The target is the antitoxin VbhA domain-containing protein from Kocuria dechangensis: MNISAMTAPELEKHLKDITAEQARRRDPAANAIPDEDRNEYLAAMSNGALQVDTDYIRQELFRHDADTRRSRAYFN

The starting antibody Fv, numbered sequentially along its heavy (H:) and light (L:) chains, is: VH: QVQLKQSGPGLVAPSQSLSITCTVSGFSLTSYDVSWVRQPPGKGLEWLGVITKDGLLDYNSALKSRLTISKDNSKSQVFLKMNSLQSEDTARYYCASRSYGEENKVYWGQGTSVTVSA VL: DVLMTQSPLSLPVSLGDQASISCRSSQSLTFKKGYTLLEWYLQKPGQSPKLLIYKVSNRASGVPNRFSGSGSGTDFTLKISRVEAEDLGVYYCFQSMKDHNTFGGGTKLEIK

Backbone model:
């Protein structure tokens, strides 16, 4: 729900799940997921909605990575 | 400056096809989604479909069999093709780009007035 | 498909009035994860539509703070705290959560 409150591992997991759903939509035969294993809320989302979420997740992951590099430089 | 410039014929004979080109400038089609929307005279907005920045498509389910949306990223062009036009398809047709993130803006083409008559 | 039902169809006001426009969806637009992509647009006579509110309650750039959006699930509201002449036109809600995106039927805000 609140992408800005998610940890980097949570964001990476969510992005991976969305990316898998997008890949399945591009080529269902090559990226088949059994119906019982498919994430039902992602399956119900439009392509536009999935794209919005990937954009915000990538933006937030970039912010996390910048903070990590800054902290590492400070302590080295 | 972001602009969406539309071109295409304004008068279409019944049962013919409509083709409209939306040429964009000021942004890359690999960074923005583009939607098509129409508005019959004196009526409300009707969404037709979208092509995402990554090339995925969603269509209005009632019109899907007659619609094709495509794009050429290198030419900065998005295309709408609609087959088998009838009088009910008389409308103003718009392309619109969607920017997400901190700006969260929608940019509209000027619209293309399409009249379907014998 | 998601049906978006707006009310009222016409909203006559005097300048300075508060206005409230309702939008109801036939399915919930709230997901466990992700954003509710519910938007409000204003179309003034002879113009293309303009985005006012995105993600239910966020004002688009340049939109005055007299506009506010709220709601969740199937019920969403646009409020205008003090109507000005520039606010007149037709308001549309719009959902892009489902693959067939849908506009509401529109609400015409007009002078009494």
């Amino acid at each position: 729900m609140n992408i800005s409150a998610m940890t980097a591992p949570e964001l990476e997991k969510h992005l991976k799940d969305i990316t898998a759903e997008q890949a399945r939509r591009r080529d269902p035969a090559a990226n088949a997921i059994p119906d019982e294993d498919r994430n039902e809320y992602l399956a119900a989302m439009s392509n536009g909605a999935l794209q919005v979420d990937t954009d915000y997740i990538r933006q937030e992951l970039f912010r996390h990575d910048a903070d990590t590099r800054r902290s590492r430089a400070y302590f080295n | 400056q972001v602009q969406l410039k539309q071109s295409g014929p304004g008068l279409v004979a019944p049962s013919q096809s409509l083709s409209i080109t939306c040429t964009v400038s000021g942004f890359s089609l690999t960074s923005y989604d583009v939607s098509w929307v129409r508005q019959p005279p004196g009526k409300g907005l009707e969404w037709l479909g979208v092509i995402t920045k990554d090339g995925l498509l969603d269509y209005n389910s009632a019109l899907k069999s007659r619609l094709t949306i495509s794009k050429d990223n290198s030419k900065s062009q998005v295309f709408l093709k609609m087959n088998s036009l009838q009088s009910e398809d008389t409308a103003r047709y718009y392309c619109a780009s969607r920017s997400y993130g901190e700006e969260n803006k929608v940019y509209w083409g000027q619209g293309t007035s399409v009249t379907v008559s014998a | 498909d998601v049906l978006m039902t707006q009310s009222p169809l016409s909203l006559p006001v005097s300048l300075g009035d508060q206005a409230s426009i309702s939008c109801r969806s036939s399915q919930s637009l709230t997901f466990k994860k992700g954003y509710t992509l519910l938007e409000w647009y204003l179309q003034k006579p002879g113009q293309s539509p303009k985005l006012l509110i995105y993600k239910v309650s966020n004002r688009a750039s340049g939109v005055p703070n007299r506009f506010s959006g709220s709601g969740s699930g199937t019920d969403f509201t646009l409020k205008i705290s003090r109507v000005e002449a520039e606010d007149l036109g037709v308001y549309y809600c719009f959902q892009s959560m489902k693959d067939h995106n849908t506009f509401g039927g529109g609400t015409k805000l007009e002078i009494k």

All structures and binding outcomes here are computed, and none comes from an experiment.

Q: With the starting design as the baseline, what does H:D58->E do in CDR-H2?

A: Predicted binding is reduced, and the edit is dropped. The aspartate hydrogen-bonds to both the side chain and backbone of target N47, whereas glutamate only rests against it. H:T52 also loses touch with N47. The charge is the same, so the extra length probably misplaces the carboxylate.

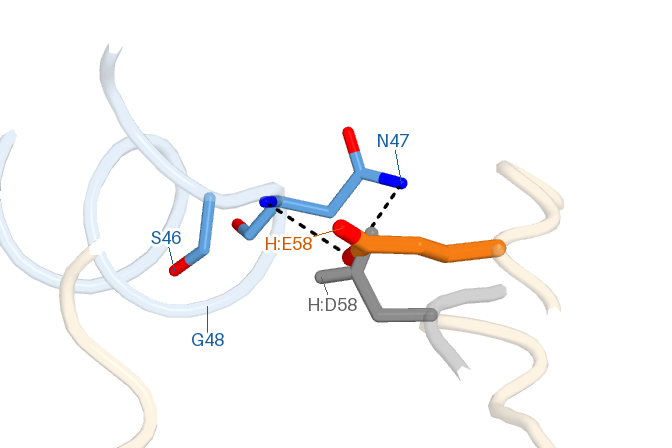
H:D58->E beside target S46, N47 and G48, with the old side chain gray, the new one orange and target residues blue. Each close-up shows one of several predicted models, with close polar atoms joined by dashes; a bond that most other predictions lack is treated as absent in the text.

Q: How does H:Y100->W + L:K33->F, in CDR-H3 and CDR-L1, compare with the baseline?

A: The calculation favors the pair, which becomes the baseline. Tryptophan extends the tyrosine's contact with target V52 to G48 and Q51. The lysine lay against H14 and Y41, while phenylalanine settles among I3, M6, H14, D53, Y56 and I57, a largely nonpolar patch suited to a ring. Nearby, L:K32 and L:Y35 gain hydrogen bonds to Y41 and the A49 backbone. This step alone cannot apportion the credit.

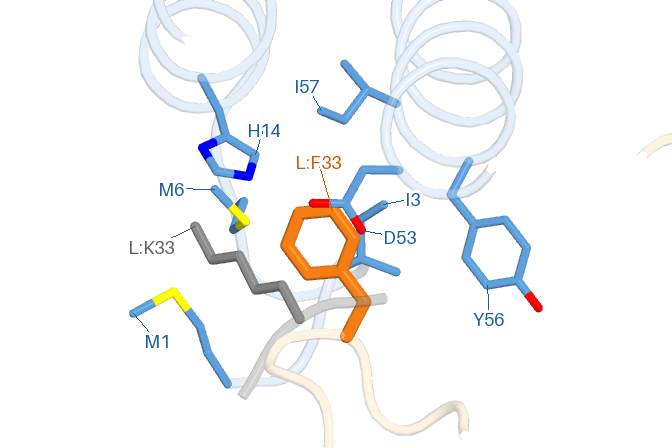
L:K33->F with target I3, M6, H14, D53, Y56 and I57, the old binder overlaid on the new pose.

Q: What happens with L:F33->S?

A: Predicted binding is essentially unchanged, so phenylalanine stays. Serine keeps only I3 of the ring's nonpolar partners, and L:K32 loses its backbone bond to target M1. However, the hydroxyl can hydrogen-bond to D53, which may offset the lost packing.

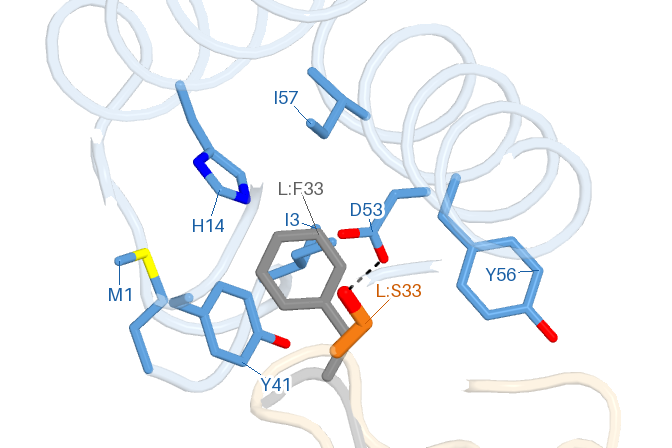
L:F33->S near target I3, H14, D53, Y56 and I57.

Q: What is the effect of L:D99->Q in CDR-L3?

A: Predicted binding is greatly improved, and the edit joins the baseline. Aspartate only grazes target A44, M45 and S46. Glutamine hydrogen-bonds to the A43 backbone and lies against S46, while its own backbone bonds to that of A44. L:F31 also gains contact with A44. A longer, neutral amide can donate a hydrogen bond to a backbone carbonyl, which a carboxylate cannot, and this plausibly explains the gain. It comes even though H:L57 and H:D58 lose their hydrogen bonds to N47.

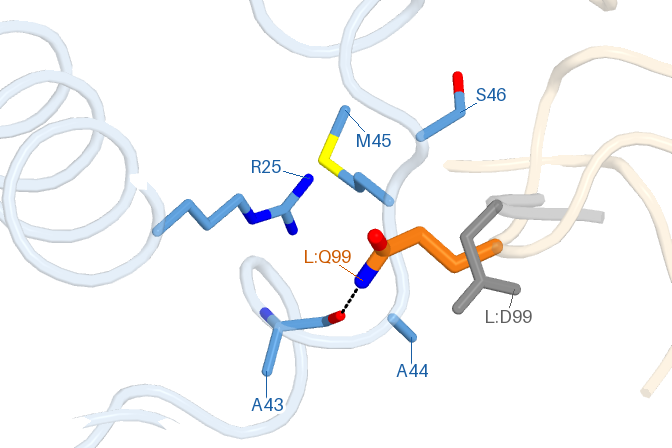
L:D99->Q with target R25, A43, A44, M45 and S46.

Q: How does L:K32->M in CDR-L1 fare?

A: It is predicted to be neutral and is not kept. Methionine gives up the lysine's contact with target H14 but still touches Y41, and the binder backbone keeps its bonds to M1 and Y41. Those bonds need no particular side chain, which may explain the tolerance.

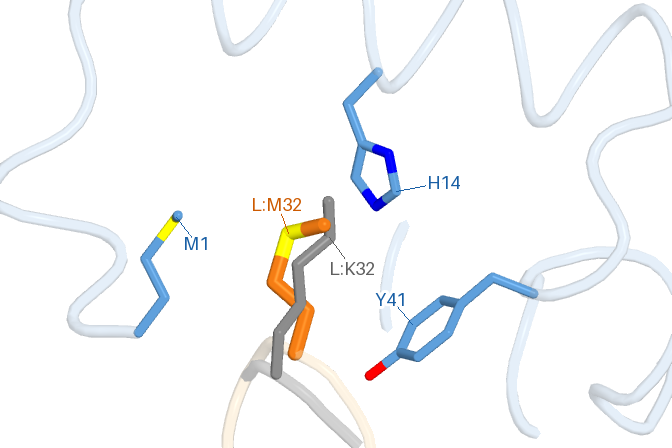
L:K32->M near target M1, H14 and Y41.

Q: What follows from L:F33->V + L:L37->I, both in CDR-L1?

A: The calculation disfavors this pair, and the baseline stands. Isoleucine touches target A49 and V52 just as leucine does. Valine touches only D53, leaving the nonpolar patch without offering serine's hydrogen bond in return. The contacts point toward L:V33 as the cause, though neither edit is tested alone.

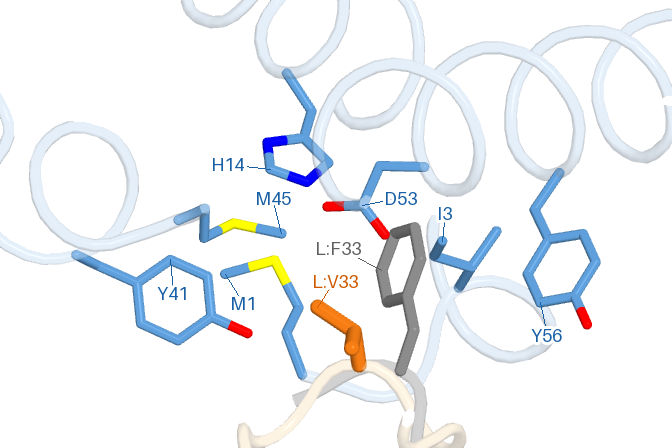
L:F33->V with target I3, H14, D53 and Y56.

Q: What does the charge reversal L:K32->D do?

A: Predicted binding stays about the same, and lysine is retained. Aspartate preserves the backbone bonds to target M1 and Y41. It trades contact with H14 for contact with M1 and a side-chain hydrogen bond to Y41. With positive, neutral and negative residues faring alike, this position appears to work mainly through its backbone.

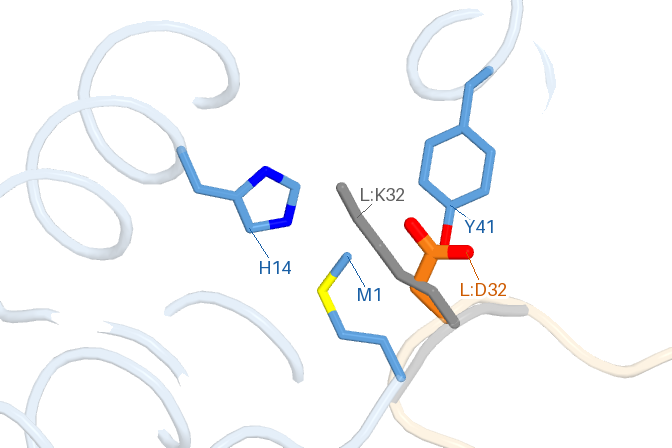
L:K32->D near target M1, H14 and Y41.

Q: How does the design respond to H:L56->Q + H:E103->I, in CDR-H2 and CDR-H3?

A: The pair is predicted to be neutral and is set aside. Glutamine keeps leucine's contacts with target Q22, R25 and R26 but not N47. The glutamate only brushes V52, and isoleucine finds no lasting partner. Elsewhere, H:D54 gains a salt bridge to R26 and H:L57 a backbone bond to R25, while L:Q99 loses its bond to A43. These shifts may cancel.

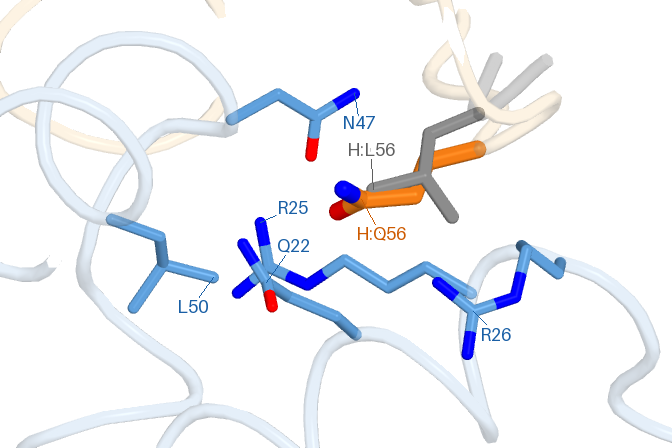
H:L56->Q with target Q22, R25, R26 and N47.

Q: What about H:K53->R + L:F31->Y, in CDR-H2 and CDR-L1?

A: Predicted binding is reduced, so neither edit is kept. Arginine forms a salt bridge with target D55, where the baseline lysine only skims Q51. Tyrosine retains the phenylalanine's contacts with Y41 and M45 but loses A44, and L:F33 parts from Y56. The added hydroxyl may disturb the seating of CDR-L1, but the pairing leaves the cause uncertain. A new salt bridge does not guarantee a better prediction.

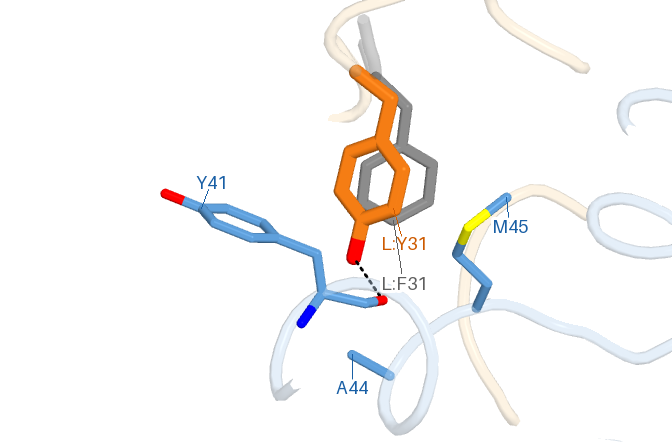
L:F31->Y beside target Y41, A44 and M45.

Q: Where does H:W100->Y + L:F31->H leave the design?

A: Predicted binding is about unchanged, and the baseline holds. Tyrosine keeps target G48 and V52 but lets go of Q51. Histidine stays against Y41 and M45, loses A44, and adds hydrogen bonds to Y41 and D53. A compact polar ring may thus replace some packing with hydrogen bonding.

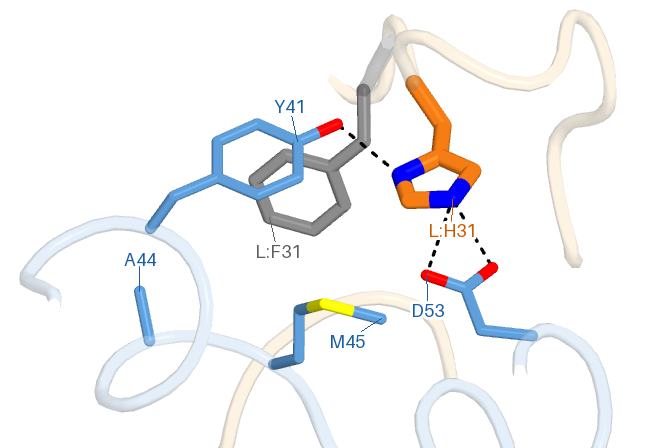
L:F31->H with target Y41, A44, M45 and D53.

Q: What is the result of L:F33->L + L:Y35->M in CDR-L1?

A: This step is predicted to be deleterious and is discarded. Leucine keeps target M6 and H14, adding a backbone bond to the latter, but loses I3, D53, Y56 and I57. Methionine still lies against V52 and Y56, but the tyrosine's hydrogen bonds to D53 and the A49 backbone give way to a bond from the binder backbone to D53. Losing either ring could be responsible, and H:D58 regaining its bonds to N47 does not make up the difference.

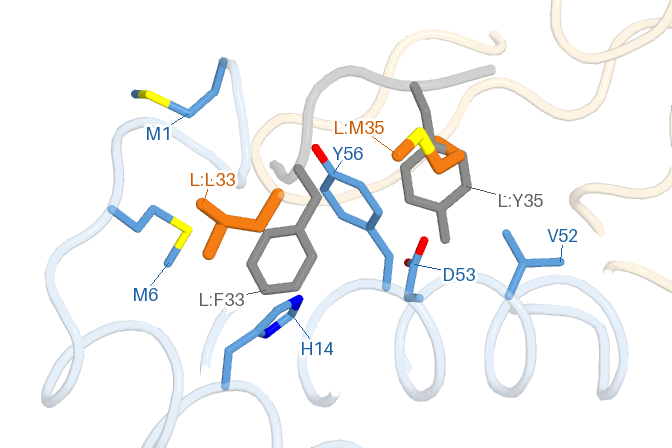
L:F33->L + L:Y35->M with target M6, H14, V52, D53 and Y56, the old binder overlaid on the new pose.

Q: How does L:Y35->E compare with the baseline?

A: The calculation strongly disfavors it, and tyrosine stays. Like methionine, glutamate touches target V52 and Y56 and bonds to D53 through its backbone, without reproducing the tyrosine's side-chain hydrogen bonds. L:K32 also loses its hold on Y41. A negative charge close to D53 and nonpolar V52 probably compounds the loss.

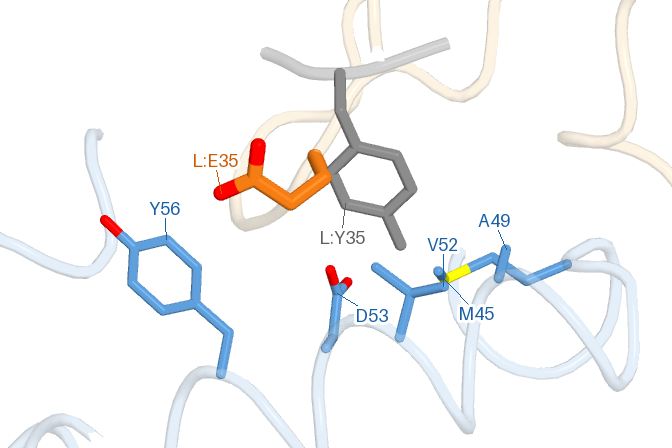
L:Y35->E among target M45, A49, V52, D53 and Y56.

Q: What comes of H:L56->S + L:K55->S, in CDR-H2 and CDR-L2?

A: Predicted binding shows no clear change, and the pair is not adopted. H:S56 exchanges leucine's broad contact with target Q22, R25, R26 and N47 for a hydrogen bond to the Q22 backbone. L:S55 loses the lysine's bond to Y56. As with glutamine at H:56, H:D54 and H:L57 engage R26 and R25 while L:Q99 releases A43. Both original side chains seem replaceable, perhaps because neighbors compensate.

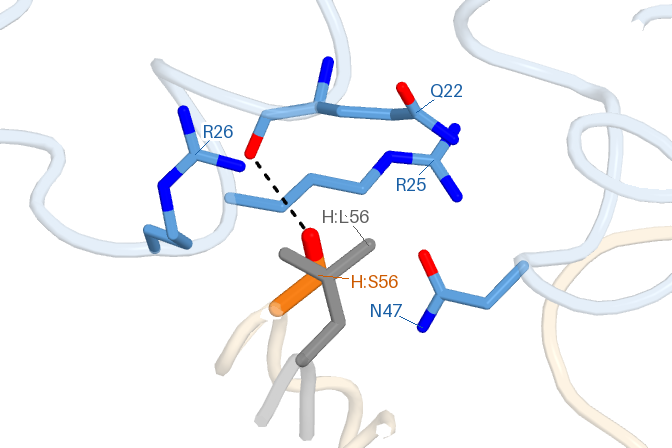
H:L56->S with target Q22, R25, R26 and N47.

Q: What does H:W100->Y do by itself?

A: It is predicted to be neutral, and tryptophan remains. Tyrosine again covers target G48 and V52 without Q51, so either ring appears sufficient. This suggests that L:K33->F supplied most of the earlier joint gain, although the baseline has since acquired L:Q99.

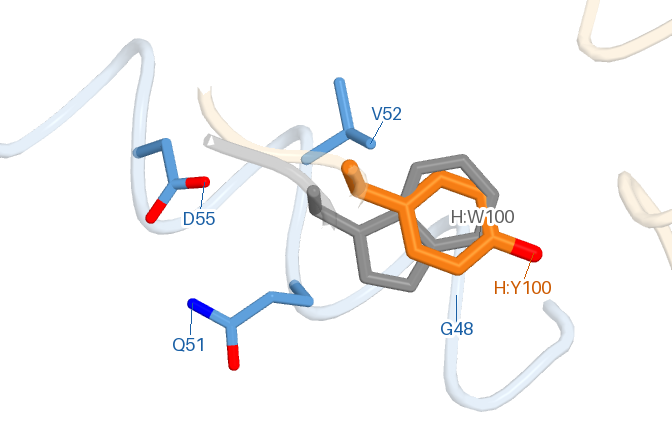
H:W100->Y near target G48, Q51, V52 and D55.

Q: How does L:Y35->H + L:Q99->S fare?

A: Predicted binding is reduced, and the baseline is retained. Histidine touches target V52 and Y56 but lacks the tyrosine's bonds to A49 and D53. Serine bonds to the M45 backbone in place of glutamine's contacts with A43, A44 and S46. Both side chains may be too short for the original partners, and their separate costs are unknown.

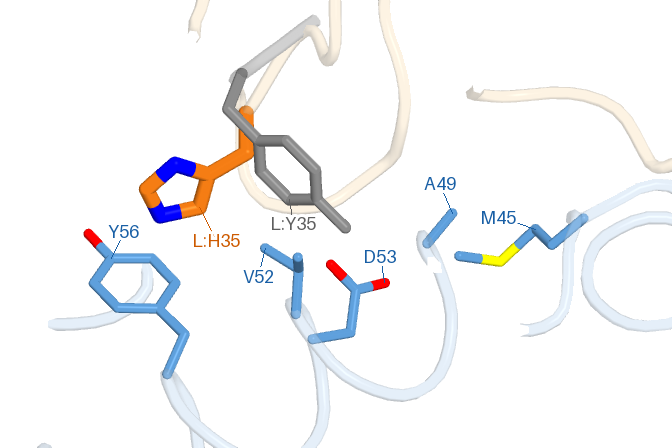
L:Y35->H among target M45, A49, V52, D53 and Y56.

The best design overall carries H:Y100->W + L:K33->F + L:D99->Q. Its predicted binding is greatly improved over the start, and its interface is modelled with confidence: VH: QVQLKQSGPGLVAPSQSLSITCTVSGFSLTSYDVSWVRQPPGKGLEWLGVITKDGLLDYNSALKSRLTISKDNSKSQVFLKMNSLQSEDTARYYCASRSWGEENKVYWGQGTSVTVSA VL: DVLMTQSPLSLPVSLGDQASISCRSSQSLTFKFGYTLLEWYLQKPGQSPKLLIYKVSNRASGVPNRFSGSGSGTDFTLKISRVEAEDLGVYYCFQSMKQHNTFGGGTKLEIK

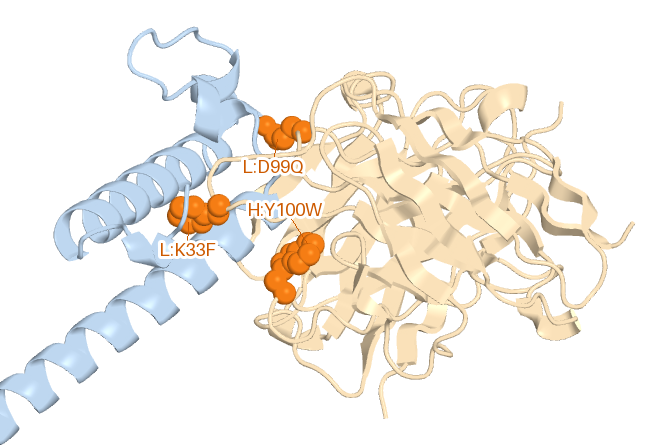
The final complex, with the target pale blue, the binder pale orange and side chains that differ from the start as orange spheres.

For this target, the predictions favor an interface carried mainly by CDR-L1 and CDR-L3. The clearest preferences are glutamine at L:99, reaching the backbone of target A43 and A44, and tyrosine at L:35, covering V52 and Y56 while hydrogen-bonding to A49 and D53. Phenylalanine at L:33 fills the patch around I3, M6 and I57, though serine bonded to D53 does about as well. Supporting contacts come from phenylalanine or perhaps histidine at L:31 against Y41 and M45, leucine at L:37 against A49 and V52, tryptophan or tyrosine at H:100 over G48 and V52, and backbone bonds from L:S96 and L:M97 to S46. L:32 accepts varied side chains, as H:56, H:103 and L:55 appear to in paired edits.

The predictions argue against acidic residues at L:35 and L:99, and against glutamate at H:58 as tested in the starting design. Valine or leucine at L:33, methionine or histidine at L:35, serine at L:99, tyrosine at L:31, isoleucine at L:37 and arginine at H:53 warrant caution, but each is disfavored only as part of a pair.